Antibody variants against a bacterial sulfur carrier protein

The target is the bacterial molybdopterin biosynthesis sulfur carrier protein: MTIFVKLFAGFRENRFKVAKREVKDDCTIADVLEQLGIKEPELGVALIDGRHVTSDQVLHAGVTISLFPKVGGG

The starting antibody Fv, with each chain numbered sequentially, is: VH: QVQLQESGPGLVKPSQTLSLTCSFSGFSITDSLYAYGWIRQPSGKGLEWLAYIYYSGDAYYNPSLKSRLTISKDTSKNQVSLKITSVTAADTAVYFCARSYAFLFDYWGQGTLVTVSS VL: DIQMTQSTSSLSASVGDRVTITCRASQRINKILAWYQQKPGKAVKLLIYYADKLFSGVPSRFSGSGSGTDYTLTISSLQQEDFATYFCQQFFTLPPTFGQGTKLEIK

Every structure and binding effect described here is computed rather than measured.

The first mutant carries heavy-chain S32E in CDR-H1, where Ser32 hydrogen-bonds to the backbone of target Ala9. Is binding increased, decreased or unchanged?

Prediction: Increased. Glu32 rests against Ala9 and forms a salt bridge with target Arg12, while heavy-chain Tyr60 gains a hydrogen bond to target Lys6. The longer, acidic side chain probably helps by reaching a positive charge that serine cannot. This mutant becomes the current lead.

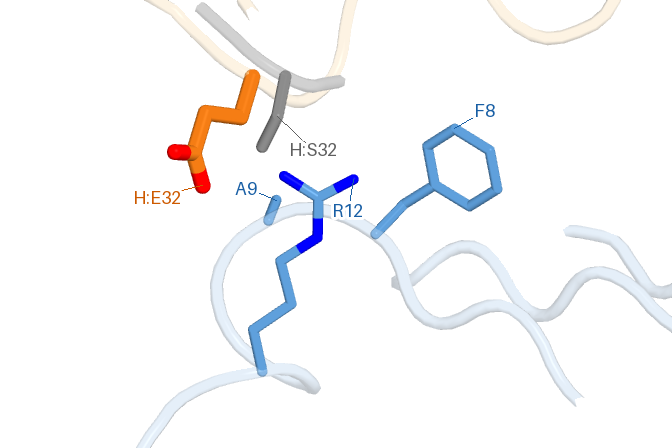
Heavy-chain S32E, with the old side chain gray, the new one orange, and target Phe8, Ala9 and Arg12 blue. Dashes in these pictures mark polar contacts in a single prediction; only those that persist from model to model count as bonds in the text.

Light-chain Phe92 in CDR-L3 lies against target Arg51 and His52, and its backbone hydrogen-bonds with that of His52. Would an F92P mutant outcompete the current lead?

Prediction: No, plausibly it would lose by a wide margin. No reliable bound arrangement emerges. Proline lacks both an aromatic ring and a backbone NH, so it may disrupt packing and backbone pairing together.

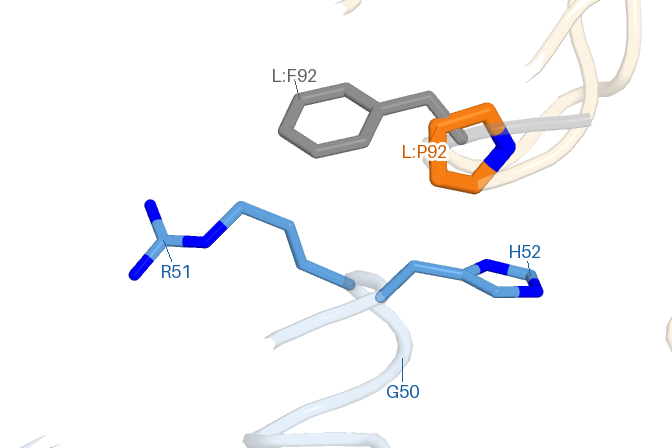
Light-chain F92P overlaid on the lead's pose, with target Gly50, Arg51 and His52.

Heavy-chain Tyr60 in CDR-H2 hydrogen-bonds to target Lys6. What happens to binding when the antibody carries Y60N?

Prediction: Binding probably improves. Asn60 makes no lasting contact with the target, so the contacts do not explain the gain. The swap joins S32E in the current lead.

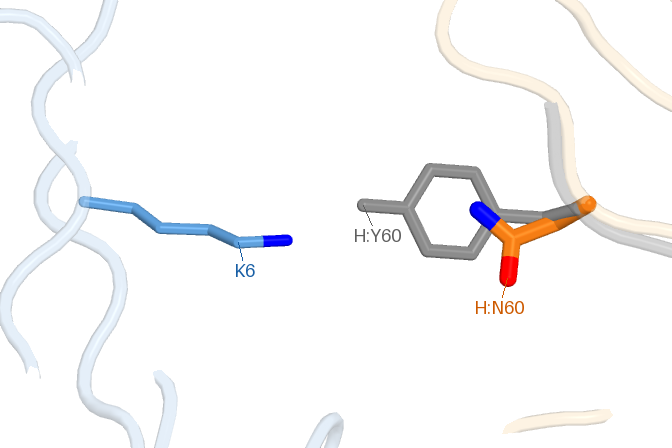
Heavy-chain Y60N with target Lys6.

Heavy-chain Y101M+A102L+F103M alters CDR-H3. Tyr101 sits against target Val45, Phe68 and Val71 and hydrogen-bonds to the Pro69 backbone. Ala102 touches target Val45 and bonds through its backbone to His52, while Phe103 covers target Leu47, Gly50 and His52. Does binding rise, fall or hold steady?

Prediction: It falls sharply, and the antibody cannot be placed with confidence. Flexible methionines may replace the rings poorly, and leucine may crowd the alanine site, but these effects cannot be separated.

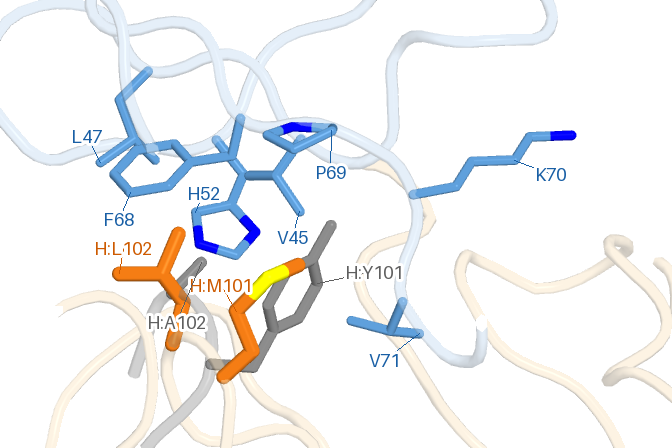
Heavy-chain Y101M+A102L with target Val45, Leu47, His52, Phe68, Pro69, Lys70 and Val71.

Heavy-chain Glu32 touches target Ala9 and pairs with the charge of Arg12. Would an E32Y mutant beat the current lead to the target?

Prediction: No, it would probably fall far behind. Tyr32 leans on Arg12 but forms no salt bridge. Since glutamate also outperforms serine, negative charge seems to matter more here than bulk.

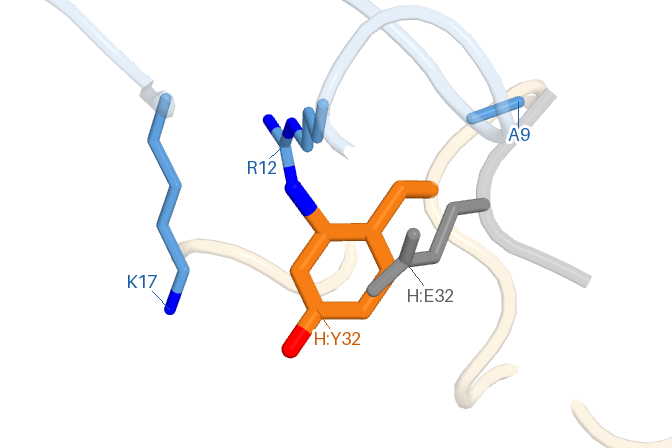
Heavy-chain E32Y with target Ala9, Arg12 and Lys17.

One mutant combines heavy-chain E32R+Y101K with light-chain I32L. Glu32 pairs with target Arg12, Tyr101 lies on the target's Val45, Phe68 and Val71 patch, and Ile32 in CDR-L1 touches target His52. How does binding respond?

Prediction: It probably deteriorates greatly, with no dependable model of the complex. Arginine may repel Arg12, and lysine brings charge to a nonpolar patch, although no single swap can be blamed.

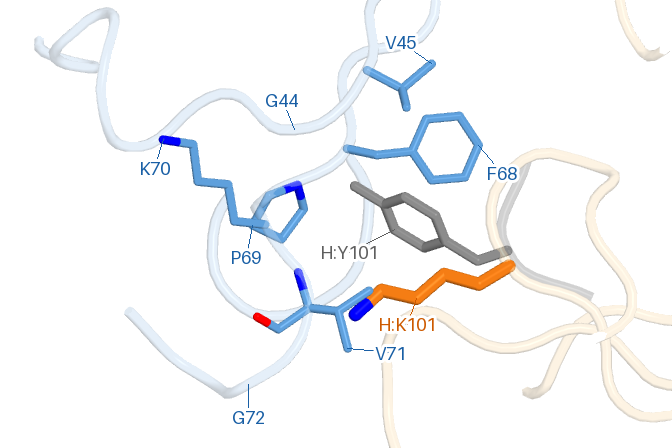
Heavy-chain Y101K overlaid on the lead's pose, with target Gly44, Val45, Phe68, Pro69, Lys70, Val71 and Gly72.

Heavy-chain Y101S+A102V+F103R replaces the CDR-H3 residues that cover target Val45, Leu47, Phe68 and their neighbors. Is binding increased, decreased or unchanged?

Prediction: Greatly decreased. How this mutant would sit on the target is unclear. A small polar residue, a branched one and a charged one together probably fit this largely hydrophobic surface poorly.

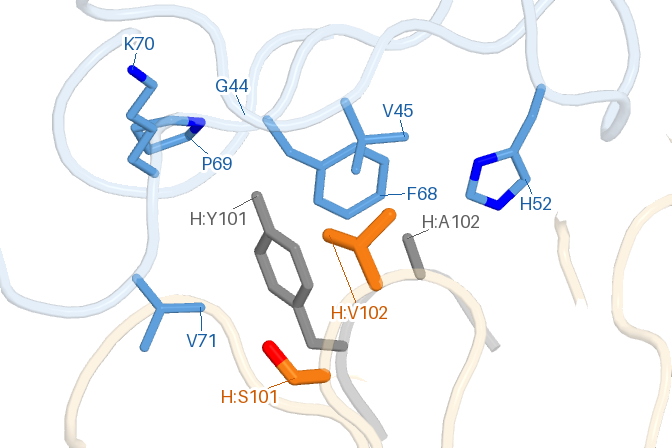
Heavy-chain Y101S+A102V overlaid on the lead's pose, with target Gly44, Val45, His52, Phe68, Pro69, Lys70 and Val71.

Heavy-chain Ser56 in CDR-H2 has no consistent partner on the target. Would an S56D mutant outcompete the current lead?

Prediction: No, plausibly it would lose. Asp56 meets target Lys17 and forms a salt bridge, so the contacts alone do not account for the loss. The new pair may not repay the cost of stripping water from its charges.

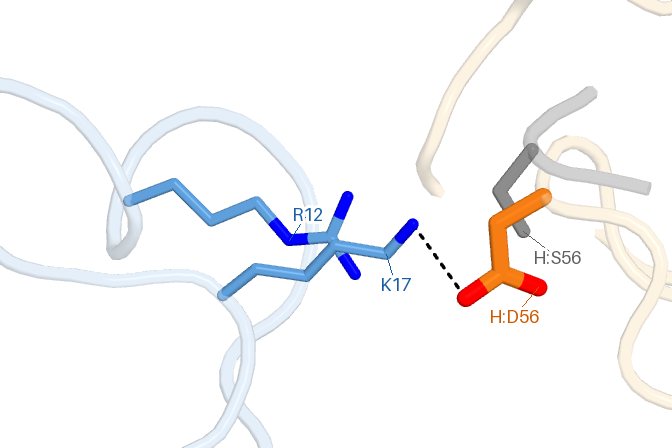
Heavy-chain S56D with target Arg12 and Lys17.

Light-chain Phe91 in CDR-L3 hydrogen-bonds through its backbone to target His52. What happens to binding with F91D?

Prediction: It probably weakens severely, and no convincing complex forms in the model. Although the bond comes from the backbone, the ring may support the loop in a way that a small, charged aspartate cannot.

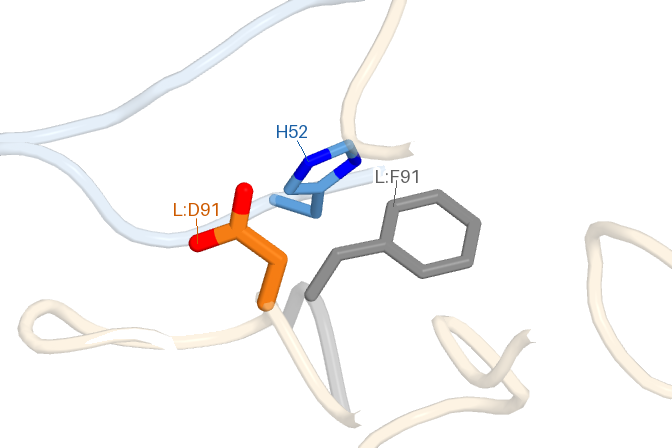
Light-chain F91D overlaid on the lead's pose, with target His52.

Light-chain F91T+F92Q+L94T changes more of that loop. Phe91 and Phe92 bond to target His52, Phe92 also presses on target Arg51, and Leu94 only grazes target Gly50. Does binding rise, fall or hold steady?

Prediction: It falls steeply, leaving the bound geometry uncertain. Making all these side chains polar may remove packing that holds the loop against the target, though each swap's share is unknown.

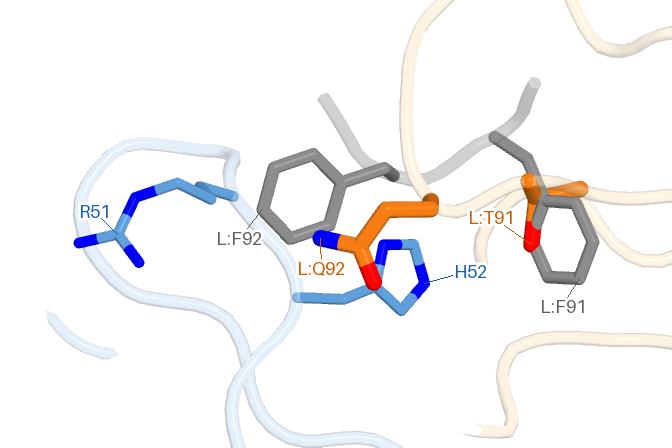
Light-chain F91T+F92Q with target Arg51 and His52.

Another mutant joins heavy-chain F103H to light-chain F91Y+T93S. Phe103 contacts target Leu47, Gly50 and His52, the Phe91 backbone bonds to target His52, and Thr93 touches target Arg51. Would it outcompete the current lead?

Prediction: Yes, plausibly it would. His103 trades the phenylalanine's packing for a hydrogen bond to the Gly50 backbone. Tyr91 keeps the backbone bond and also nestles against His52, while Ser93 still touches Arg51. The combination may work by adding polar groups while keeping aromatic rings. All three swaps enter the current lead.

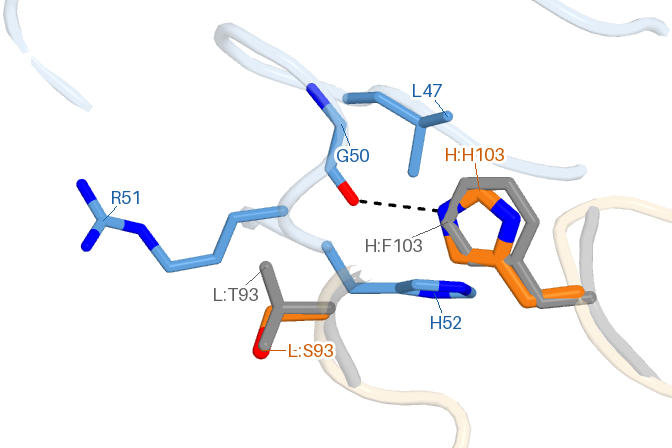
Heavy-chain F103H and light-chain T93S with target Leu47, Gly50, Arg51 and His52.

Heavy-chain His103 hydrogen-bonds to the backbone of target Gly50. What happens to binding when H103F alone puts phenylalanine back?

Prediction: Binding probably deteriorates. Phe103 again covers target Leu47, Gly50 and His52, and light-chain Leu94 gains a backbone bond with Gly50, but the histidine's bond is gone. That polar contact appears to be worth more than the extra packing.

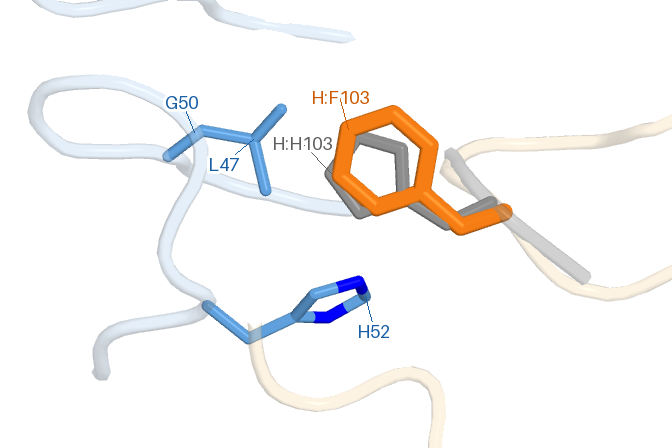
Heavy-chain H103F with target Leu47, Gly50 and His52.

Light-chain Tyr91 rests against target His52 and bonds to it through the backbone. With Y91T, is binding increased, decreased or unchanged?

Prediction: Greatly decreased. Thr91 keeps the bond but loses the packing, and new contacts between light-chain Leu94 and target Gly50 do not compensate. Together with F91D, this suggests that the position needs an aromatic ring.

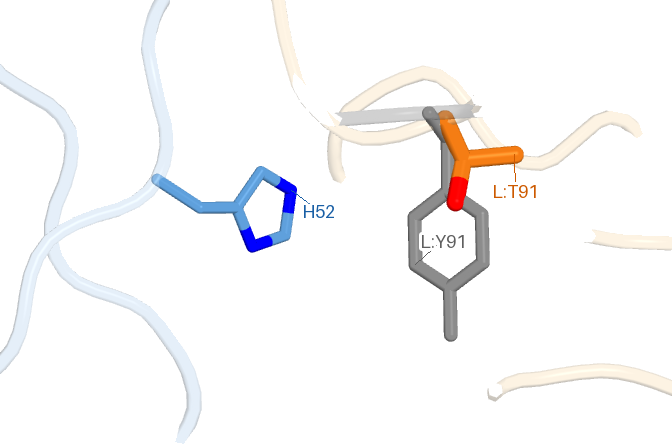
Light-chain Y91T with target His52.

Consider heavy-chain Y54V+H103V with light-chain I32S. Tyr54 in CDR-H2 lies against target Phe8 and Phe68, His103 bonds to target Gly50, and Ile32 touches target His52. Would this mutant outcompete the current lead?

Prediction: No, it would probably lose heavily. Its placement on the target is unresolved. Every side chain shrinks, and valine cannot supply histidine's hydrogen bond, so several losses may add up.

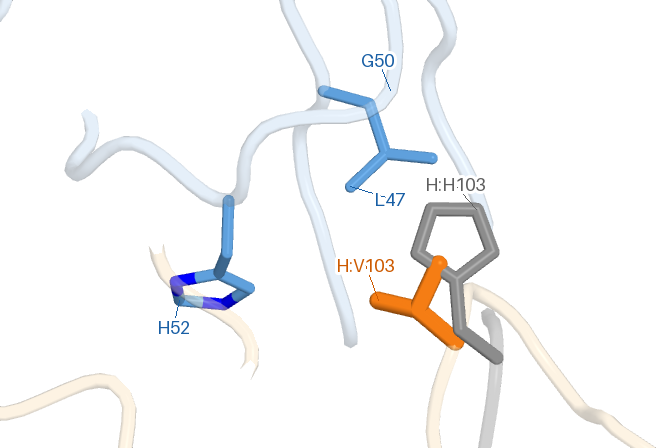
Heavy-chain H103V with target Leu47, Gly50 and His52.

Now take heavy-chain L33I with light-chain Y50L+Y91N. Leu33 in CDR-H1 fits among target Ala9, Phe68, Pro69 and Val71. Tyr50 in CDR-L2 just brushes target Gly44 and Val45, and Tyr91 engages target His52. What happens to binding?

Prediction: It probably deteriorates greatly, with no trustworthy bound structure. Losing the ring at light-chain position 91 could be enough, given the single swaps there, but the other changes may contribute.

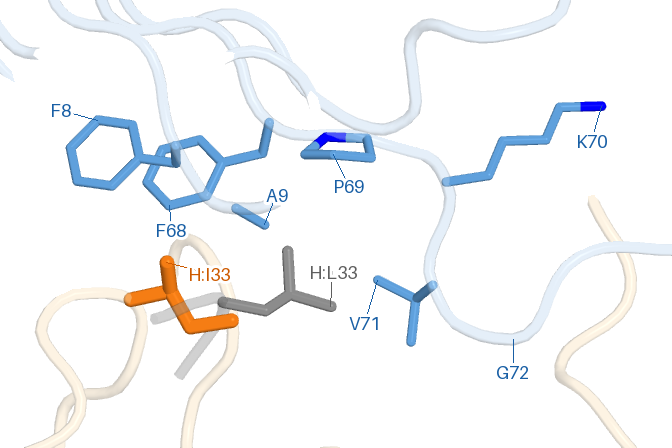
Heavy-chain L33I with target Phe8, Ala9, Phe68, Pro69, Lys70, Val71 and Gly72.

The best design overall carries heavy-chain S32E+Y60N+F103H and light-chain F91Y+T93S, and is predicted to bind far better than the start. Its sequence is: VH: QVQLQESGPGLVKPSQTLSLTCSFSGFSITDELYAYGWIRQPSGKGLEWLAYIYYSGDANYNPSLKSRLTISKDTSKNQVSLKITSVTAADTAVYFCARSYAHLFDYWGQGTLVTVSS VL: DIQMTQSTSSLSASVGDRVTITCRASQRINKILAWYQQKPGKAVKLLIYYADKLFSGVPSRFSGSGSGTDYTLTISSLQQEDFATYFCQQYFSLPPTFGQGTKLEIK

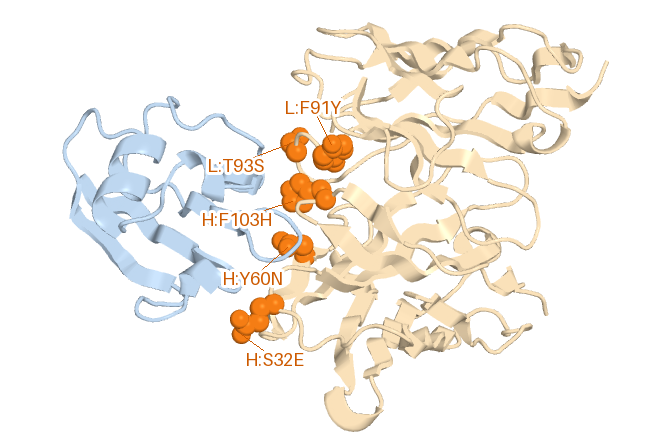
The final complex, with the target pale blue, the antibody pale orange, and side chains that differ from the start as orange spheres.

The predictions favor a binder that covers the target's hydrophobic patch around Phe8, Val45, Phe68 and Val71 with nonpolar and aromatic side chains. Heavy-chain Leu33, Tyr54, Tyr101 and the small Ala102 fill that role, although they are changed only in combinations, so their individual needs are less certain. Beside the patch, the predictions favor glutamate at heavy-chain 32 to pair with target Arg12, and histidine at heavy-chain 103 to bond to the backbone of target Gly50. They also prefer asparagine to tyrosine at heavy-chain 60, for no evident reason.

At target Arg51 and His52, the favored arrangement has aromatic residues at light-chain 91 and 92, with their backbones free to hydrogen-bond. The predictions argue against proline at light-chain 92, small polar residues at light-chain 91, loss of the acid at heavy-chain 32, and wholesale replacement of the heavy-chain 101 to 103 stretch. They also disfavor aspartate at heavy-chain 56, where an added salt bridge comes with weaker predicted binding.